Fitting an antibody Fv to a VbhA antitoxin domain

A helical surface that mixes exposed aromatic rings with acidic and basic side chains poses a chemical problem: a binder must cover the nonpolar patches without stripping polar groups of water and leaving them unpartnered. Here that surface belonged to an antitoxin VbhA domain-containing protein from Nocardiaceae, and the binder was an antibody Fv. All structures and effects on binding came from computer prediction, with nothing measured at the bench.

Target sequence, possibly one domain of the protein: MTWEPCKYARRWPELWAPLTSRQRRELSDSLGDDDAVPTRSDVADLADYVAGSITAEQYQQHRDWRAVSAETPRGST

Starting Fv: VH: QVQLVQSGAEVKKPGASVKVSCKAFGYTFTDHVLHWVRQAPGQGLEWVGWITPYSGKTNYAQKFQGRVTMTRDTSISTAYMELSRLRSDDTAVYYCARLEPEDLNFDIWGQGTMVTVSS VL: DIQMTQSPSSVSASVGDRVTIACRASESVSKYLNWYQQRPGKAPQLLIYAASSLHSGVPSRFSGSGSGTDFTLTINSLQPEDFATYYCQQSYFPPVTFGGGTKLEIK

The predicted pose of the binder on its target:
Amino acid sequence: MTWEPCKYARRWPELWAPLTSRQRRELSDSLGDDDAVPTRSDVADLADYVAGSITAEQYQQHRDWRAVSAETPRGST
Amino acid sequence: QVQLVQSGAEVKKPGASVKVSCKAFGYTFTDHVLHWVRQAPGQGLEWVGWITPYSGKTNYAQKFQGRVTMTRDTSISTAYMELSRLRSDDTAVYYCARLEPEDLNFDIWGQGTMVTVSS
Amino acid sequence: DIQMTQSPSSVSASVGDRVTIACRASESVSKYLNWYQQRPGKAPQLLIYAASSLHSGVPSRFSGSGSGTDFTLTINSLQPEDFATYYCQQSYFPPVTFGGGTKLEIK
Repeated sequence: MTWEPCKYARRWPELWAPLTSRQRRELSDSLGDDDAVPTRSDVADLADYVAGSITAEQYQQHRDWRAVSAETPRGST
Repeated sequence: QVQLVQSGAEVKKPGASVKVSCKAFGYTFTDHVLHWVRQAPGQGLEWVGWITPYSGKTNYAQKFQGRVTMTRDTSISTAYMELSRLRSDDTAVYYCARLEPEDLNFDIWGQGTMVTVSS
Repeated sequence: DIQMTQSPSSVSASVGDRVTIACRASESVSKYLNWYQQRPGKAPQLLIYAASSLHSGVPSRFSGSGSGTDFTLTINSLQPEDFATYYCQQSYFPPVTFGGGTKLEIK
């Protein structure tokens, strides 16, 4: 069964382009969460993990660092 | 017009403390993490730590744990770095730098504060 | 901590030359690699961020490339104002770390 592109793959196709078919499906499945709308940077960081460029521990360490670095109340937009 | 302006040069004796200030202009002070980086004469750049001006959280390089304290006063858009028990090898220019949060780079630097520690 | 290794430590070149400076990370930093220029007696200034994006106002003769562990700063057609020290810096994993610097001197 061929995986259908998610809305984020249509918005930022360049982040899926270097991935294998399995990796594209994995990235799209990981973004199926309804809780928050990811930024482009959120998706790009997850794509690094899915591609195997970083480990799960490295990914989490980077995400924690980003959270500290983005220290402002979220805007209403 | 965005800039960071630091306090003037300091000459200290070993064992003393120094407090360097860094005042922000032209942007919302609490929107950006501030880092402190030092440079000994003729040497490279060495990271000292960061402060989150919104909440006041800090993180220090292990080398400076127990000797450095970073604070801020949001009412005057100013960050401070205090280094205690000074040694001659603390002689350096101390910079504050603003972190750009999207791409995680230092897009604005203070002019630097020379701290000279001599007996 | 991620170690950043720059090479060469210094280079002599003439106005109009092409210079390449290398930066290697001890583990992948993705594209979170920045380059700074420091003129004598001045603070560092951002040149390139995200490995290859030019900071506002930086001349197009500067370019950056690479991802992961191996990165390159290239200066095409050196100008007199380009004689300075250049630093790479990673911001992918705390603590942020800098390369040792490359001093570019006039021949």

The prefixes H: and L: mark the binder's heavy and light chains, and unprefixed residues belong to the target. Numbering runs sequentially along each chain and follows no antibody scheme.

In the starting model, H:H35, H:W50, H:L99 and L:P94 surrounded the target's W65, while L:Y32 and the backbone of the CDR-H3 loop hydrogen-bonded to R66. CDR-L3 lay against I54, Q58, Q61 and H62, and CDR-H2 reached the loop bearing E71 and P73. This design was the first baseline, meaning the best design so far, from which each mutant was made and against which it was judged.

Mutant 1. H:E102->D + L:P94->T was predicted to be harmless, ranking about level with the baseline, which was kept. In CDR-H3, the shorter aspartate lost the hydrogen bond to S41 but retained the backbone bond to R66, which does not require a long side chain. In CDR-L3, threonine rested against W65 as proline had, suggesting that another compact residue could serve there.

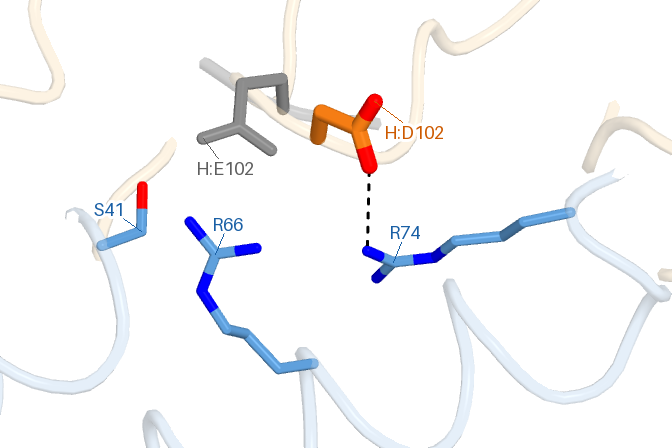
H:E102->D near S41, R66 and R74, with the old side chain gray, the new one orange and target residues blue. These views use one predicted model apiece and draw its polar contacts as dashes; the description keeps to bonds found in a majority of the models.

Mutant 2. L:Y32->F + L:S91->R was predicted to be very harmful. In the baseline, the CDR-L1 tyrosine hydrogen-bonded to D45 and R66, and the CDR-L3 serine bonded to W65 through its backbone. The mutant could not be placed reliably on the target, so its contacts were unknown. Removing the tyrosine hydroxyl, forcing a long cation in beside W65, or both could have been responsible.

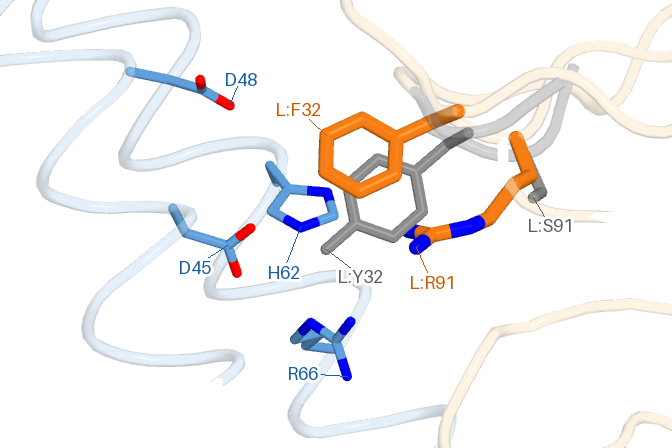
L:Y32->F + L:S91->R overlaid on the baseline pose, with target D45, D48, H62 and R66.

Mutant 3. L:Y92->F + L:F93->V was predicted to be helpful, and both CDR-L3 swaps entered the baseline. Phenylalanine kept the tyrosine's packing against I54 and H62 and its backbone bond to H62, while also touching Q58. The smaller valine gave up Q58 but stayed against Q61. A ring without a hydroxyl may have suited the nonpolar I54 better, although this pair did not separate the swaps.

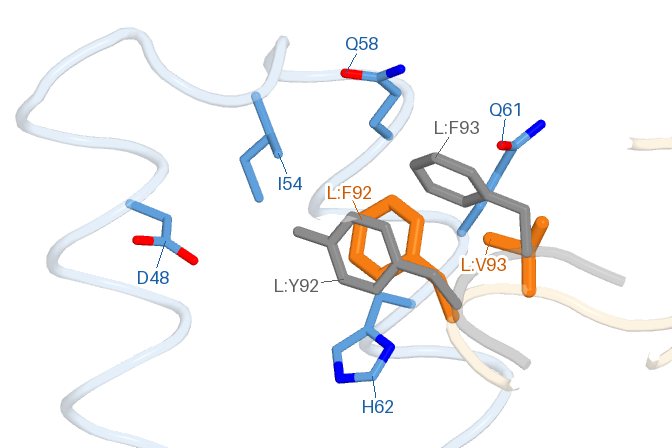
L:Y92->F + L:F93->V beside target I54, Q58, Q61 and H62.

Mutant 4. H:T30->R + L:S91->K came out as harmful in the prediction. The CDR-H1 position only grazed the target near P73, before and after. Lysine lay along W65 and hydrogen-bonded to S69, but the serine's backbone bond to W65 disappeared, as did the contact between H:H35 and that ring. The new interactions may have come at the expense of a better arrangement around W65.

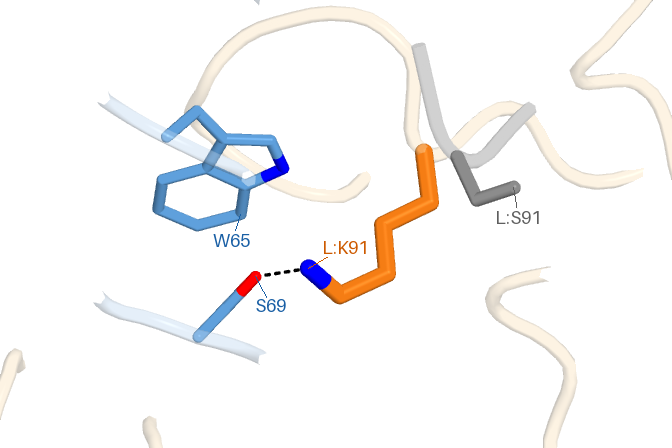
L:S91->K with target W65 and S69.

Mutant 5. For H:L104->H + L:S91->F, the predicted effect was harmful. In CDR-H3, histidine traded leucine's packing against R66 for contact with W65 and a hydrogen bond to S69. Phenylalanine touched W65 but lacked the serine's backbone bond. Although L:V96 now reached W65, H:H35 and H:W50 lost it, and L:K31 came close to the similarly charged R40. Extra rings plausibly crowded the tryptophan's existing partners.

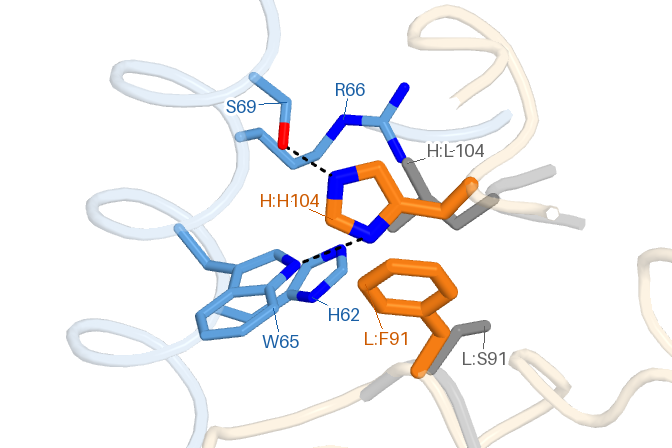
H:L104->H + L:S91->F among target H62, W65, R66 and S69.

Mutant 6. L:E27->Y + L:Y32->R was predicted to be harmful. Either residue at L:27 merely brushed Q58. The baseline's L:Y32 had hydrogen-bonded to D45, H62 and R66, whereas arginine formed salt bridges with D42 and D45 but brought its positive charge near R66. H:L104 also lost contact with R66. Pairing with the acids apparently did not make up for disturbing their basic neighbour.

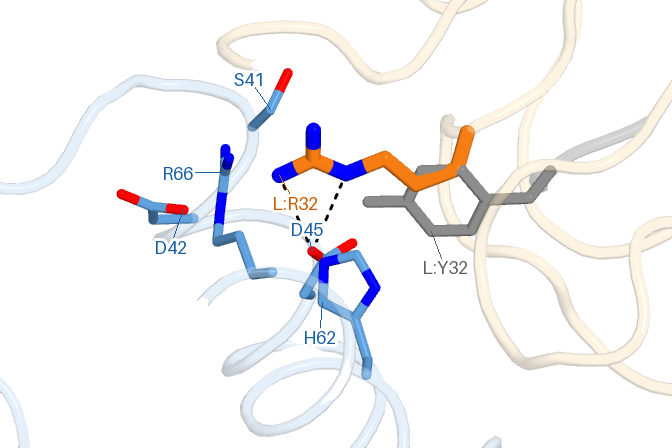
L:Y32->R near target D42, D45, H62 and R66.

Mutant 7. The prediction for H:V33->A + L:V93->P was strongly harmful. The CDR-H1 valine had touched S69 and the CDR-L3 valine Q61, but no trustworthy complex emerged for the mutant. Alanine offers less packing surface, while proline restricts the backbone and removes its amide hydrogen, so either swap might have undermined the fit.

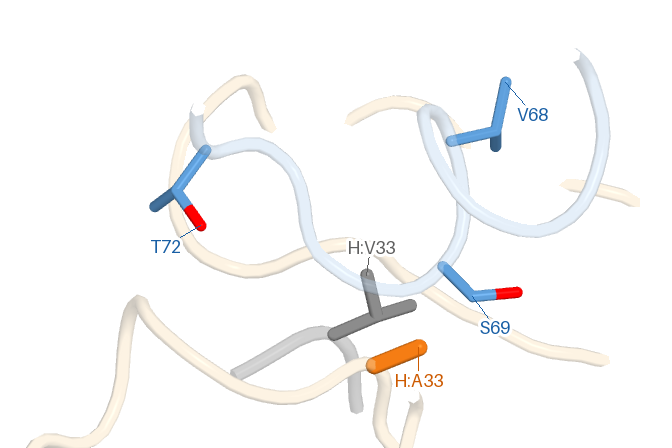
H:V33->A with target V68, S69 and T72.

Mutant 8. H:P101->Y + L:P94->W was predicted to be very harmful. H:P101 had offered its backbone to R66, and L:P94 had sat against W65. The mutant's position on the target was too uncertain to interpret. Exchanging compact, rigid prolines for large aromatics could have reshaped the CDR3 loops or simply demanded too much room.

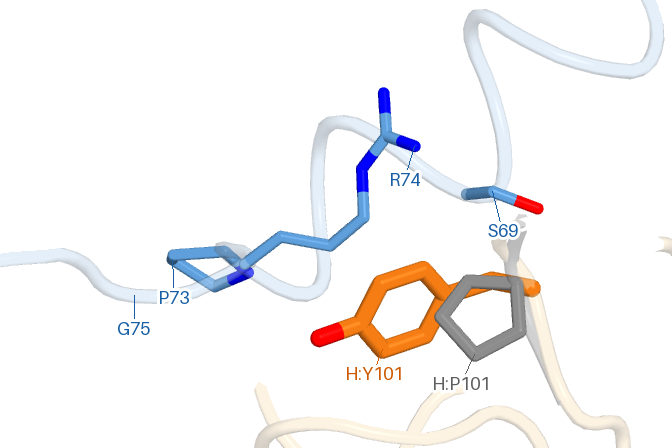
H:P101->Y superimposed on the baseline pose, with target S69, P73, R74 and G75.

Mutant 9. H:W50->R + H:L104->T had a large harmful effect in the prediction. Arginine in CDR-H2 still lay against W65 and V68, though it lacks tryptophan's broad nonpolar face. Threonine hardly reached R66, which leucine had covered, and R66 lost its hydrogen bonds to L:Y32 and the backbones of H:P101 and H:E102. The loss of this network was a plausible cause, though neither swap could be singled out.

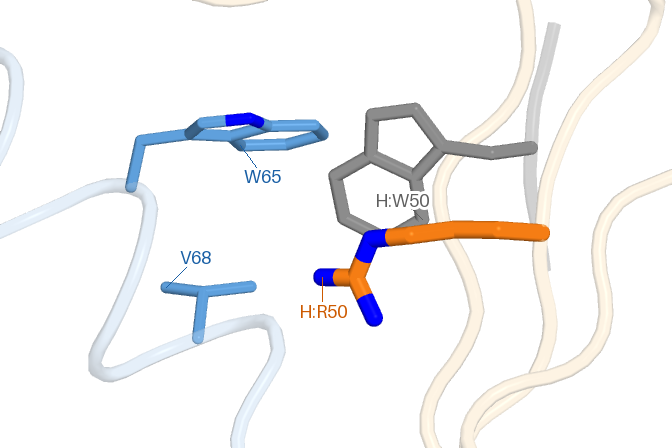
H:W50->R beside target W65 and V68.

Mutant 10. L:E27->Q + L:Y32->W was predicted to be harmful. Glutamine, like glutamate, only skimmed Q58. Tryptophan preserved packing and hydrogen bonding with D45 and H62 but no longer engaged R66, which also lost its bond to the H:P101 backbone. An aromatic hydrogen-bond donor thus seemed insufficient here, perhaps because tyrosine's hydroxyl can also accept a bond from arginine.

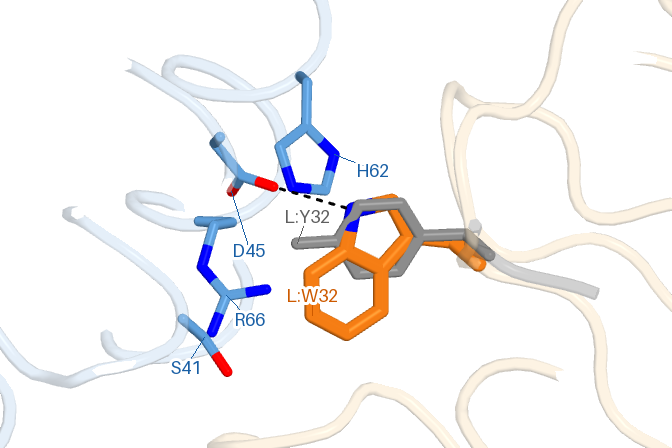
L:Y32->W with target S41, D45, H62 and R66.

Mutant 11. With L:K31->Y + L:F92->Y, the computed outcome was very harmful. Neither lysine nor tyrosine at L:31 in CDR-L1 made lasting contact with the target. Restoring the hydroxyl at L:92 kept the interactions with I54 and H62 but lost the packing against Q58. So small a change in contacts did not explain the size of the setback.

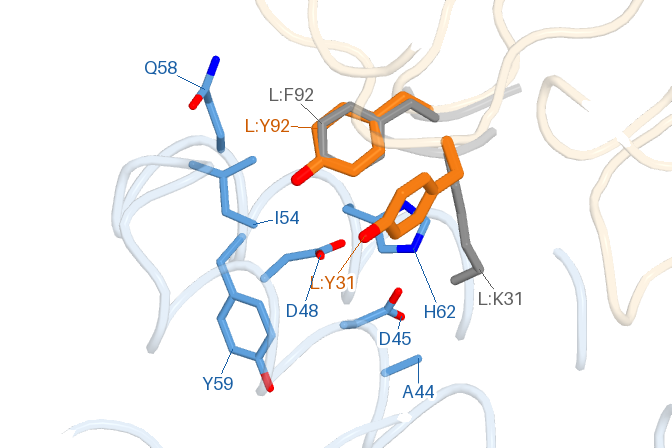
L:K31->Y + L:F92->Y near target D45, D48, I54, Q58 and H62.

Mutant 12. H:K57->I + L:P94->L was predicted to be harmful. H:57, in CDR-H2, had no persistent target partner with either side chain. Leucine took over proline's contact with W65, and H:L104 gained one too. The contacts left the result unexplained, although losing proline's compact shape may have mattered.

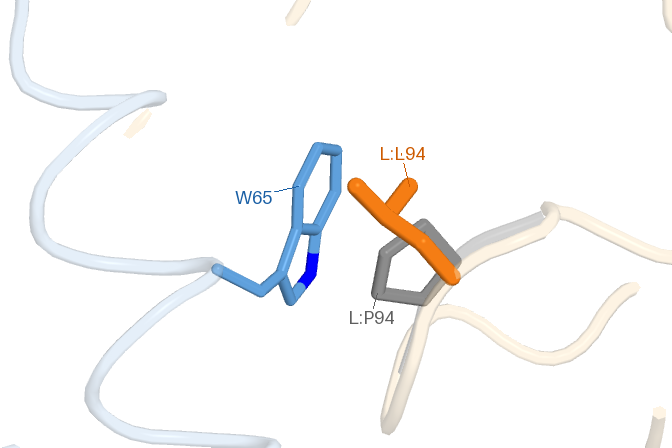
L:P94->L next to target W65.

Mutant 13. Modelling rated H:K57->A + L:F92->Y as harmful. Alanine, like the lysine before it, formed no stable contact, while tyrosine again held I54 and H62 without Q58. Seeing this loss with a different companion swap strengthened the case for phenylalanine at L:92, though an indirect role for H:K57 remained possible.

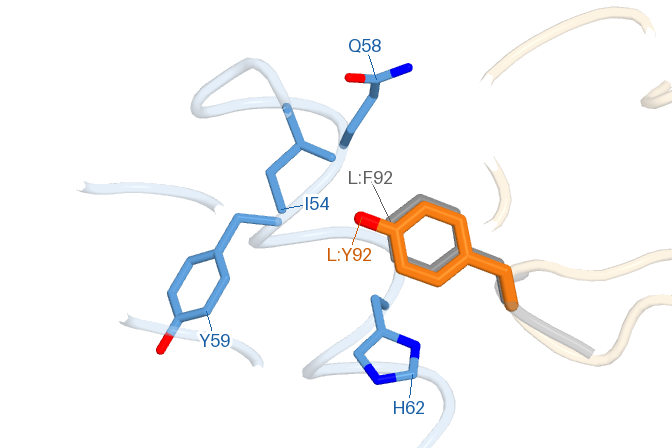
L:F92->Y among target I54, Q58, Y59 and H62.

Mutant 14. L:S30->I + L:Y32->N was predicted to be harmful. Isoleucine in CDR-L1 replaced a hydrogen bond to D48 with packing against D48 and I54, generally a poor trade for a carboxylate. The short asparagine scarcely reached H62 and R66 and made no bond to D45. CDR-H3 also lost backbone bonds, from H:P101 to R66 and from H:E102 to S41, suggesting that the disturbance spread between chains.

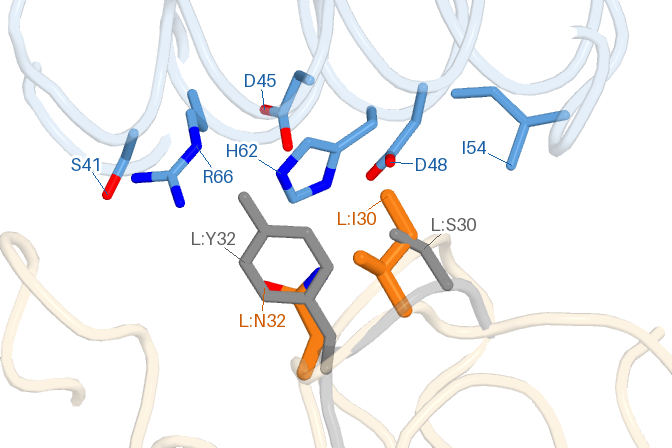
L:S30->I + L:Y32->N with target D45, D48, I54, H62 and R66.

Mutant 15. H:H32->G + H:Y54->W appeared harmless in the prediction but brought no clear gain, so the baseline stood. H:32 in CDR-H1 had no consistent target contact in either form. In CDR-H2, tryptophan kept the tyrosine's contact with P73 and let go of E71. The H:E102 backbone bond to S41 vanished too, hinting that these contacts were dispensable.

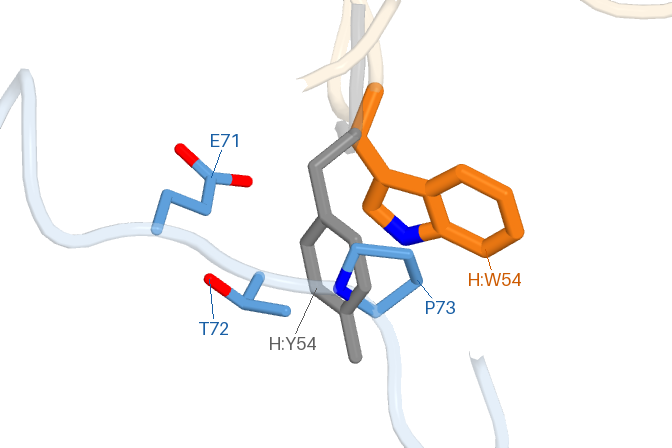
H:Y54->W beside target E71, T72 and P73.

Mutant 16. H:Y54->H + L:P94->F was predicted to be harmful. The smaller histidine retained E71 but lost P73, whose ring can stack favorably on aromatic faces. Phenylalanine replaced proline against W65, which gained L:V96 as a partner and lost H:W50. Either the uncovered P73 or crowding around W65 could have accounted for the decline.

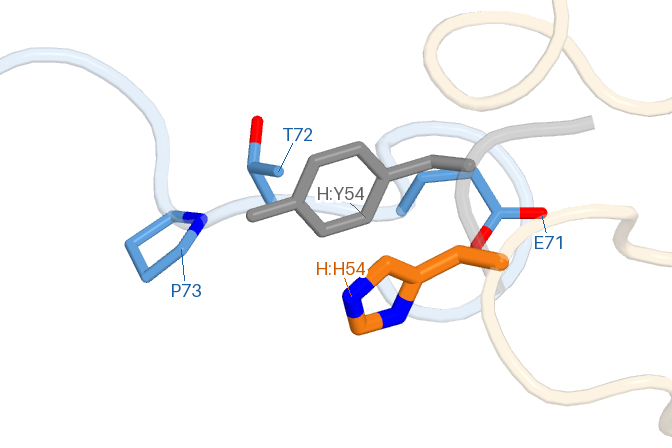
H:Y54->H with target E71, T72 and P73.

Mutant 17. L:Y32->E + L:F92->Y was computed to be severely harmful, and no dependable binding geometry emerged. Glutamate removed the ring that had lain against D45, H62 and R66, and in the old pose it would have put a negative charge near D45. That repulsion may have compounded any cost of returning tyrosine to the site beside I54.

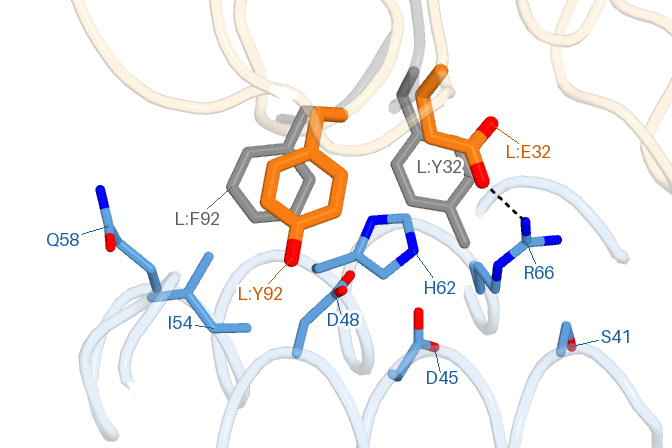
L:Y32->E + L:F92->Y near target D45, I54, Q58, H62 and R66.

Mutant 18. H:V33->L + L:V96->L was predicted to be helpful and became the baseline. Where H:V33 had touched only S69, leucine reached W65 and V68 as well. In CDR-L3, L:V96 had lacked a regular partner, whereas leucine met W65. H:L104 also joined the packing around that ring as H:H35 left it. Slightly longer aliphatic side chains probably filled space around the tryptophan, though the share due to each swap was unknown.

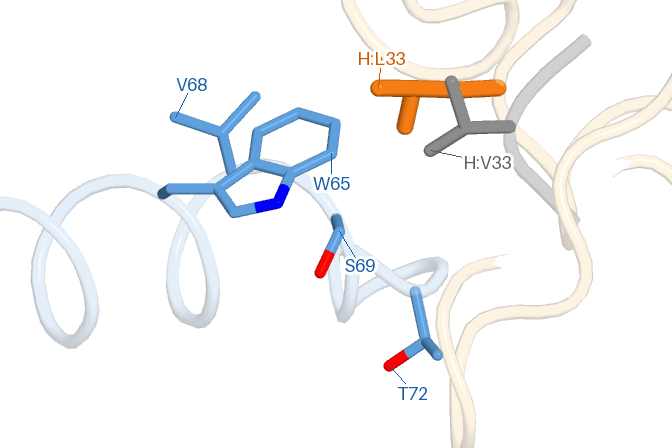
H:V33->L among target W65, V68, S69 and T72.

The best design overall was mutant 18, carrying H:V33->L + L:Y92->F + L:F93->V + L:V96->L. It ranked far above the start in the predictions, and its interface was modelled with moderate confidence.

Final Fv: VH: QVQLVQSGAEVKKPGASVKVSCKAFGYTFTDHLLHWVRQAPGQGLEWVGWITPYSGKTNYAQKFQGRVTMTRDTSISTAYMELSRLRSDDTAVYYCARLEPEDLNFDIWGQGTMVTVSS VL: DIQMTQSPSSVSASVGDRVTIACRASESVSKYLNWYQQRPGKAPQLLIYAASSLHSGVPSRFSGSGSGTDFTLTINSLQPEDFATYYCQQSFVPPLTFGGGTKLEIK

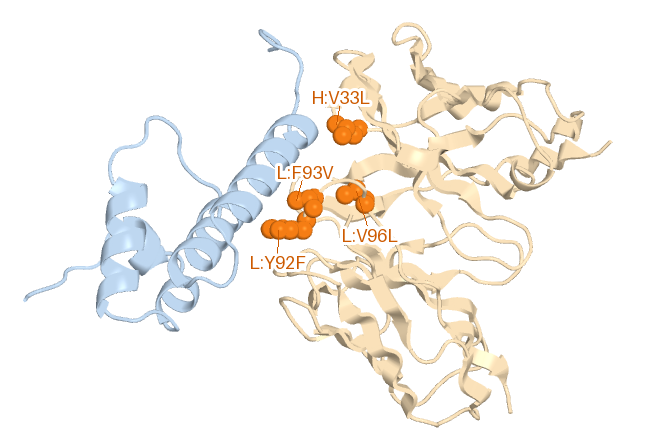
The whole final complex, with the target pale blue, the binder pale orange and side chains that differ from the start as orange spheres.

The predictions favored a close nonpolar enclosure for W65, built from H:L33, H:W50, H:L99, H:L104, L:P94 and L:L96. Modest growth from valine to leucine suited H:33 and L:96 together, whereas small residues were preferred nearby: serine at L:91, with its backbone bond to W65, and proline or possibly threonine at L:94. Along I54, Q58, Q61 and H62, the preferred combination was L:F92 with L:V93.

On the polar side, the models favored tyrosine at L:32, bridging D45 and R66, over every replacement tried. R66 was further held by the backbones of H:P101 and H:E102 and covered by H:L104, while the small polar L:S30 partnered D48. At the target's loop, either tyrosine or tryptophan at H:54 could cover P73.

Because all swaps came in pairs, these preferences remained inferences. Taken together, the predictions argued against bulky residues at L:91 or L:94, a charge of either sign at L:32, a ring hydroxyl at L:92, and new contacts gained by separating H:W50 from W65 or depriving R66 of its hydrogen bonds.